# Designing a minibinder against a Marinomonas Lcl C-terminal domain-containing protein

The target was an Lcl C-terminal domain-containing protein from Marinomonas.

Target sequence: MNKFLIASMLTGVLAVQAQAACNTSTIAATTPNENFTIDEDNGVVLDHTTGLMWKRCVEGFTGADCRSGDAMQSTFVAAVEHIDALNEGEGFAGYNDWRLPNVKELRSIVEERCARPSLNEEVFPLKNTDAADDRTTINSMTLFTSTPTSYYDSTDTFIWTVSFGTGELDRSSLQEYNYIRFFRLVRDAH

Starting minibinder sequence: MIKFYSKKTGKLLAEAELKKGYVIIKFPNKRSLKLLANTEEDVINMVKAFLEDHGETEVEVEIE

A model of the two together, with the target as the first chain:
């Protein structure tokens, strides 16, 4: 009887440790809930501090809490074409001016007091999964921005990306290496 | 203005106009795309990437 209780508590403790690591005791939230108005029915989030409206789910996730579907990974070209097709068609939530965020905009939704993911999941839910590999990928997704940059002595164009594992910046080659990344959509709220 | 032609057919494949900080890209019979871009090299690399994704790999570039 005591061995079952100890194993159950250890299992419960391990499950809790697999969740996002947030320092709520010494670091103020950088994306507190009160900054946002969540429209669950339409799947959008208004950020009052930036004047941006976000599509609530990472592309490919669907449903009110983003628990359905699978996140899309694509090349930068394919992400742009997906967004163009969305806007050409029915749009989303009554809007047809969706776009990739620039690097500053995407950094604005990094939750600096959290890691794996560095994201306020109450505002921007991520699909929960019991599969450890899927959970690691989802908790550390690297997302495209629209912001070009250079890298090393390459003559290629690179695109800034944000990793939501810790909020760090990185770069993806526009076409070389066939880097596929996740992406999230934004629009000006006005 | 930067124009992109098929080397095989001579057909105009795309046009691009670099503005301050962004490019307007136009493909025939499609609405324009607006992307952040800093240099003509960015524009050429971006447009070639779109063209290659649609099977156009032998492209002549003309800068006006």
């Amino acid at each position: 009887m005591n061995k079952f209780l100890i194993a159950s508590m250890l299992t419960g403790v391990l499950a809790v440790q697999a969740q996002a690591a947030c320092n709520t005791s010494t670091i103020a939230a950088t994306t507190p809930n009160e900054n946002f108005t969540i429209d669950e029915d339409n799947g959008v989030v208004l950020d009052h501090t930036t004047g941006l409206m976000w599509k609530r789910c990472v592309e490919g996730f669907t449903g009110a809490d983003c628990r359905s579907g699978d996140a899309m990974q694509s090349t930068f070209v394919a992400a742009v074409e997906h967004i163009d097709a969305l806007n050409e068609g029915e749009g989303f939530a009554g809007y047809n001016d969706w776009r990739l965020p620039n690097v500053k905009e995407l950094r604005s939704i990094v939750e600096e007091r959290c890691a794996r993911p560095s994201l306020n999941e109450e505002v921007f839910p991520l699909k929960n999964t019991d599969a450890a590999d899927d959970r690691t990928t989802i908790n550390s997704m690297t997302l495209f921005t629209s912001t070009p940059t250079s890298y090393y002595d390459s003559t290629d164009t690179f695109i800034w990306t944000v990793s939501f594992g810790t909020g760090e910046l990185d770069r993806s080659s526009l076409q070389e290496y066939n880097y596929i990344r996740f992406f999230r959509l934004v629009r000006d709220a006005h | 203005m930067i124009k992109f032609y098929s080397k095989k057919t001579g057909k105009l494949l795309a046009e691009a106009e670099l503005k301050k900080g962004y490019v307007i890209i136009k493909f025939p019979n499609k609405r324009s795309l607006k992307l952040l871009a800093n240099t003509e090299e960015d524009v050429i690399n971006m447009v070639k990437a779109f063209l290659e994704d649609h099977g156009e790999t032998e492209v002549e570039v003309e800068i006006e």

All structures and binding outcomes described here were computed from modelled interfaces rather than measured.

## The hydrophobic centre and its border

The first mutation, F50T, was predicted to render the binder far less potent than its parent, the starting design. F50, on the binder's first helix, had rested against V77, V80 and E81 of a target helix, whereas the threonine variant could not be placed reliably on the target. A small, polar side chain probably could not cover the two valines as the aromatic ring had.

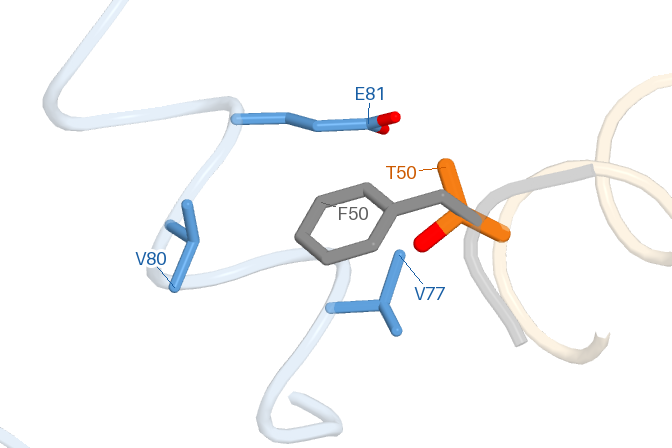
F50T laid onto the parent's pose near target V77, V80 and E81, with the old side chain in gray, the new one in orange and target residues in blue. Here and below, any dashes link polar atoms that lie close in one sampled model; the text follows the consensus of the predictions, so the two can differ.

The result for L33A was a sharp deterioration in predicted binding. L33, on the binder's fourth strand, had lain against target D84, and with alanine no dependable binding arrangement emerged. The leucine's bulk may have been needed to fill the space against the target helix.

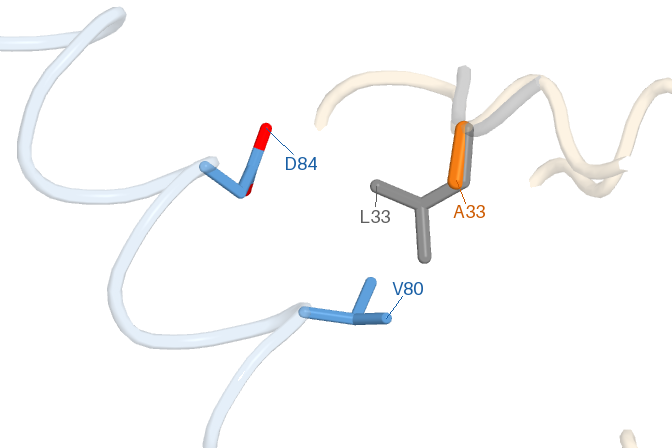
L33A laid onto the parent's pose, with target V80 and D84.

A37I appeared highly detrimental to modelled binding. A37, in a binder loop, had only grazed target P148, and the isoleucine variant had no well-defined position on the target. So slight a contact explained little, although there may have been no room for a branched side chain.

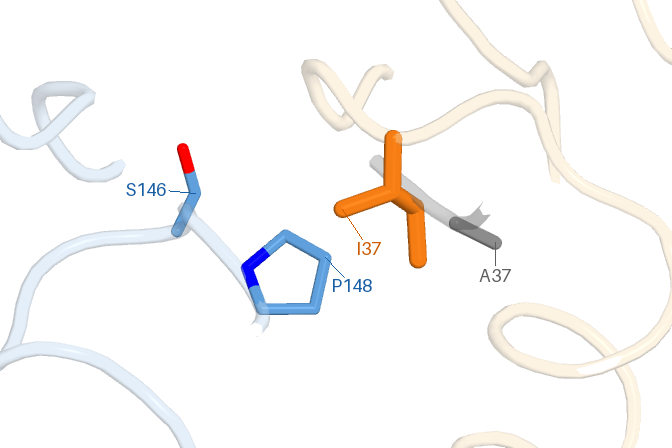
A37I beside target S146 and P148.

The combination of L35R, A37K, N45D and F50L brought a steep decline from the parent in predicted affinity. In the parent, binder L35 had touched target V80, A37 had skirted P148, N45 had hydrogen-bonded to T157 and the T155 backbone, and F50 had covered V77, V80 and E81. The variant yielded no trustworthy complex. Introducing charge beside nonpolar surfaces, removing an amide donor and shrinking the aromatic side chain were all plausible causes, but their effects could not be separated.

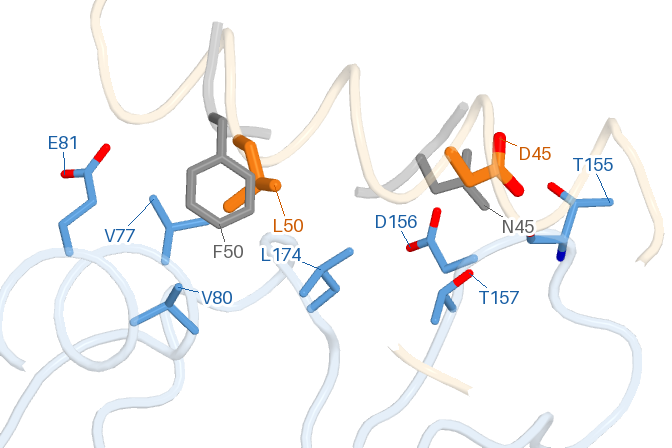
N45D and F50L laid onto the parent's pose, with target V77, V80, E81, T155, D156, T157 and L174.

With L35I alone, the modelled complex seemed much more loosely bound. The isoleucine met target F76 instead of V80, while binder R31 gained a contact with E88. Since the two isomers are similarly hydrophobic, shape was the likelier problem: branching close to the backbone may have kept the side chain from reaching V80.

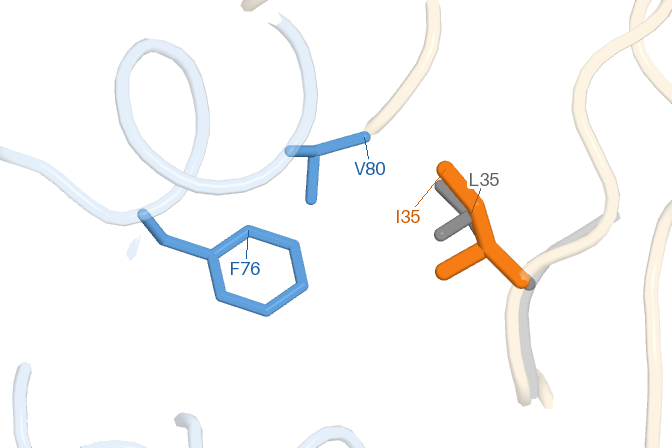
L35I with target F76 and V80.

Carrying L35E, the binder was severely impaired in predicted binding relative to the parent. Leucine's contact with target V80 gave way to an uncertain placement of the whole binder. Burying a carboxylate there would probably be costly, and together with L35I this suggested that the site required both nonpolar character and a particular shape.

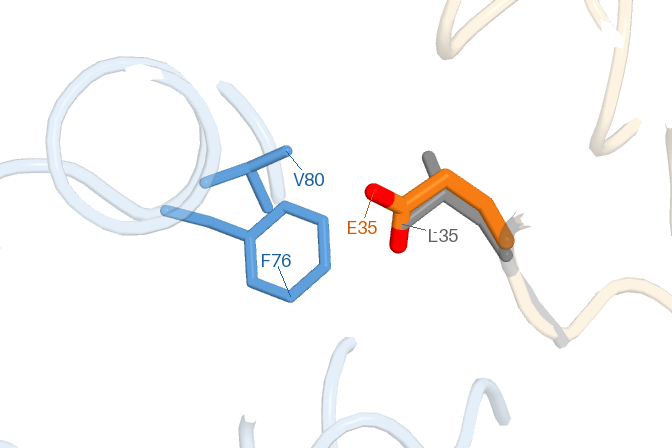
L35E laid onto the parent's pose, with target F76 and V80.

N38F was predicted to make the binder much less potent. Like its neighbour A37, binder N38 had only brushed target P148, and the phenylalanine variant found no convincing fit. Aromatic rings often stack well on proline, but here the ring may have crowded the interface or disturbed the binder's loop; the contacts did not settle the cause.

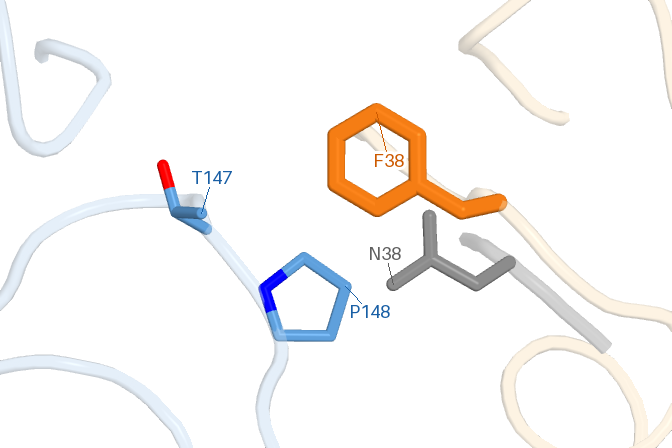
N38F beside target T147 and P148.

## The acidic face of the target helix

For R31H, the computed outcome was a large loss of binding. R31, in a binder loop, had formed a salt bridge with target D84 and a hydrogen bond to its backbone, whereas the histidine variant could not be positioned with confidence. Histidine is shorter and mostly uncharged at neutral pH, so it presumably could not sustain the ion pair.

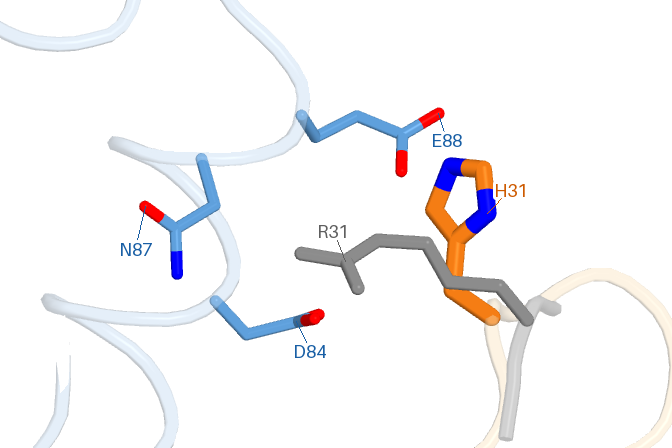
R31H laid onto the parent's pose, with target D84, N87 and E88.

K30R appeared beneficial to predicted binding, and this variant became the parent. The lysine in this binder loop had made no consistent contact, but arginine formed salt bridges with both E81 and D84 of the target. Binder R31 also gained a contact with E88. Because the charge was unchanged, the benefit probably came from the reach and broad hydrogen-bonding surface of the guanidinium group.

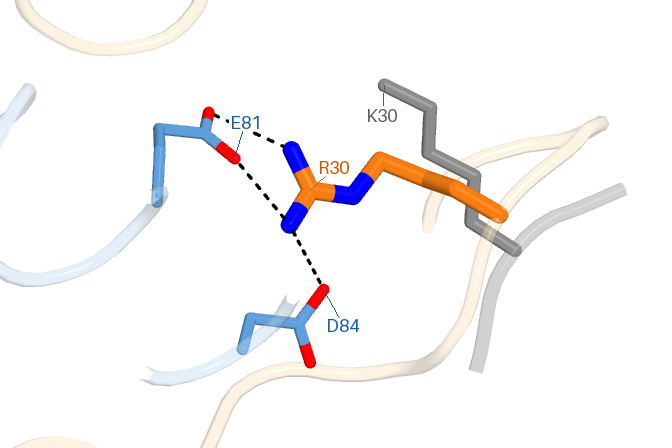
K30R with target E81 and D84.

## The threonine-rich target loop

D42A produced a steep drop in predicted affinity from the new parent. D42, on the binder's first helix, had hydrogen-bonded to target T157, which alanine scarcely reached. The contact between binder E41 and target T155 also disappeared, suggesting that the aspartate helped to hold this part of the helix against the loop.

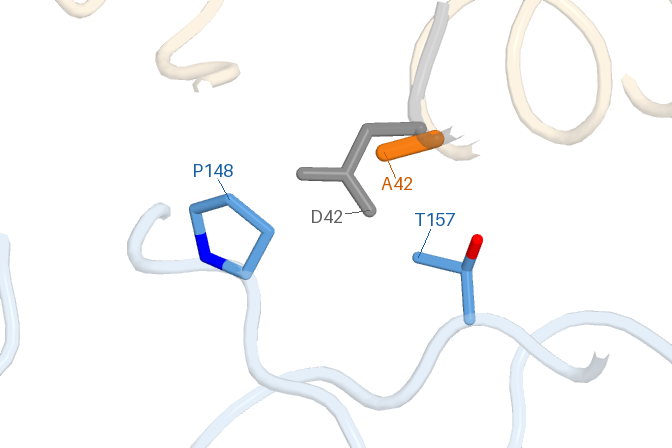
D42A with target P148 and T157.

With N45Q, the computed complex seemed far less tightly bound. Binder N45 had hydrogen-bonded to target T157 and the T155 backbone while lying against T157 and Q175. Glutamine kept these interactions and added hydrogen bonds to Q175 and the T157 backbone, as well as a contact with D156. Binder D42 also settled against T157, but E41 lost its contact with T155 and A49 its contact with L174. The extra methylene may have displaced the helix, so that local gains came at the expense of the wider fit.

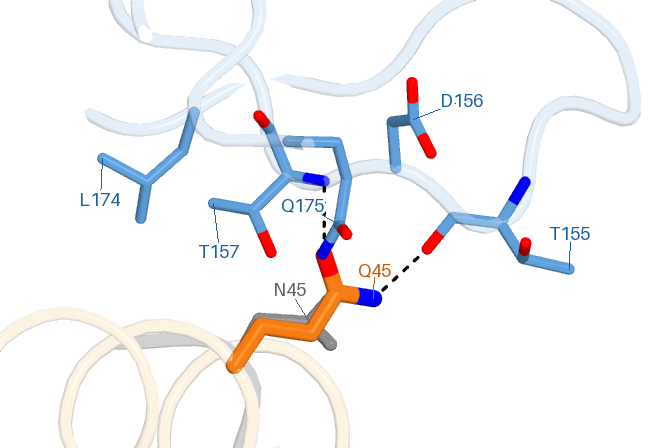
N45Q with target T155, D156, T157, L174 and Q175.

## Contacts around the interface rim

Carrying R31I, the binder fell far behind the parent in predicted binding. Arginine had paired with target D84 and leaned on E88, whereas isoleucine left the binding arrangement unresolved. As with histidine, the likely explanation was the loss of a long, positive side chain beside these acidic residues.

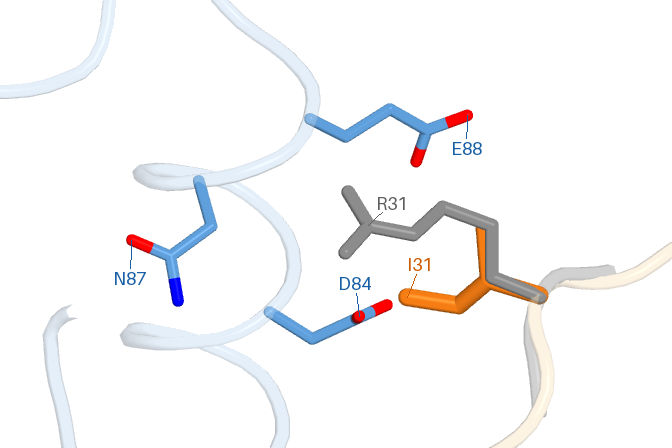
R31I laid onto the parent's pose, with target D84, N87 and E88.

E41N rendered the binder more potent in the predictions and was carried forward. The binder's glutamate had simply rested against target T155, whereas asparagine hydrogen-bonded to that residue's backbone. A neutral amide can donate such a bond, and removing a negative charge near target D156 may also have helped.

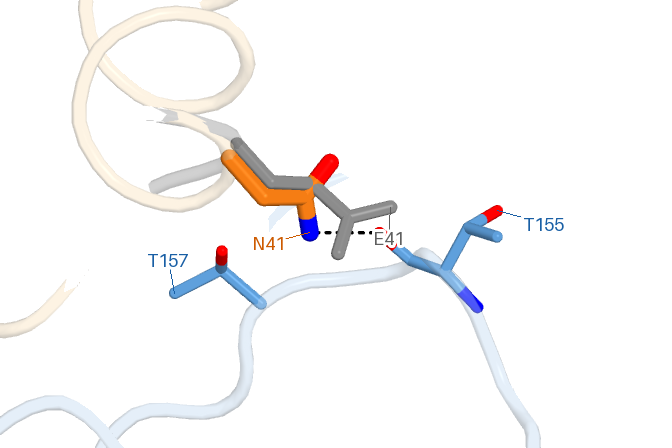
E41N with target T155 and T157.

For N29G, N41H, E52R and D53E together, the finding was improved predicted binding, and all four mutations entered the parent. Binder position 29 made no lasting target contact as either asparagine or glycine. H41 gave up asparagine's bond to the target T155 backbone, instead lying against T155 and bonding to the D156 backbone. Further along the binder helix, R52 hydrogen-bonded to the backbone of target L174, where glutamate had made no stable contact. D53 had touched target V77 with its charge close to E81; the longer E53 retained V77 and reached T75, forming a hydrogen bond and possibly easing the repulsion.

Elsewhere, binder D42 gained a hydrogen bond to S150 and a contact with T157, and H54 packed against E81. Binder R30 lost its salt bridge to D84, and A49 its contact with L174. The net improvement could not be assigned to any single mutation.

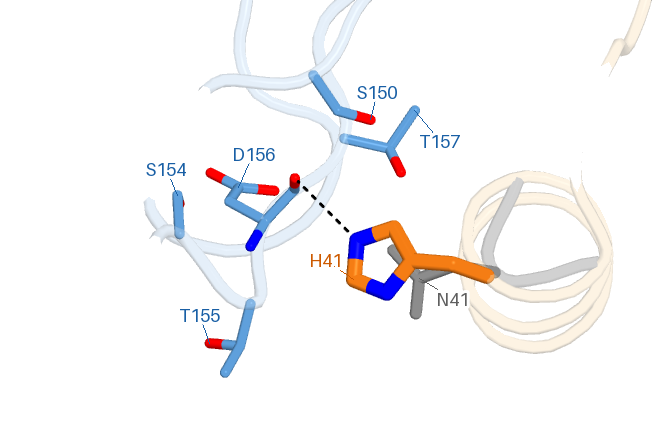
N41H with target S150, S154, T155, D156 and T157.

M46Q appeared strongly detrimental to predicted binding, and the parent was retained. M46, on the binder's first helix, had nestled against target L174, but the glutamine variant gave no reliable complex. The two side chains are similar in length, so the polarity of the amide beside leucine was the more likely fault.

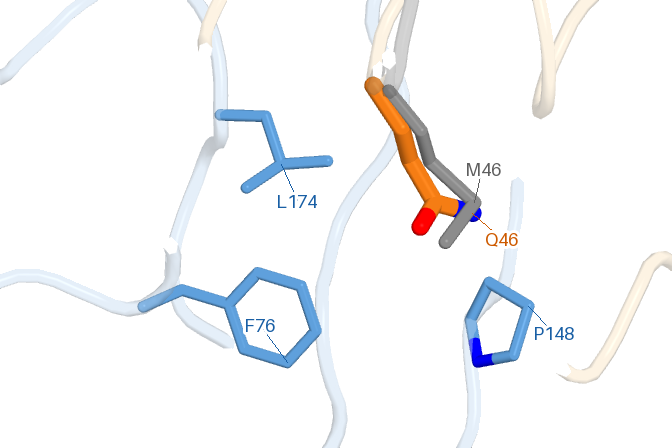
M46Q laid onto the parent's pose, with target F76, P148 and L174.

## The design and the target's preferences

The best design carried N29G, K30R, E41H, E52R and D53E. Its interface was modelled with confidence, and its predicted binding was far better than that of the starting design.

Final sequence: MIKFYSKKTGKLLAEAELKKGYVIIKFPGRRSLKLLANTEHDVINMVKAFLREHGETEVEVEIE

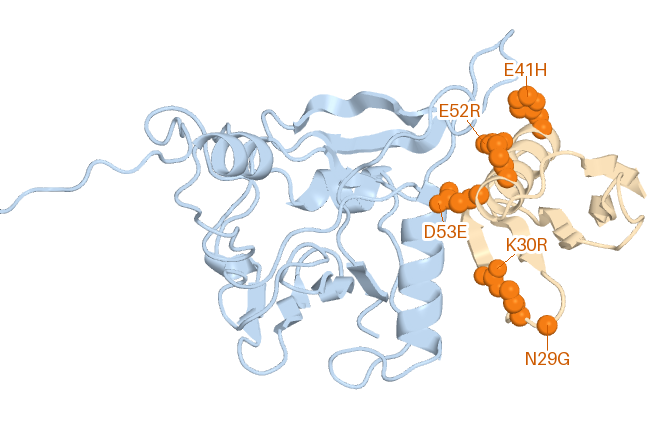
The whole final complex, with the target in pale blue, the binder in pale orange and side chains that differ from the start as orange spheres.

The predictions favored a well-fitted nonpolar centre, with binder F50 over target V77 and V80, L33 against V80 and D84, L35 against V80, and M46 against L174. Along the acidic face of the target helix, they favored arginines at binder positions 30 and 31, paired with E81 and D84. At the loop around target T155 and T157, they favored compact hydrogen-bonding side chains: D42, N45 and a neutral donor at position 41. H41, R52 and E53 were supported only as part of a combination that also included G29.

The changes to avoid, on these predictions, were shrinking the central hydrophobic residues or making them polar, placing isoleucine at position 35, and adding bulk at positions 37 and 38 beside target P148. Replacing R31, truncating D42 and lengthening N45 were likewise disfavored, the last even though it added hydrogen bonds.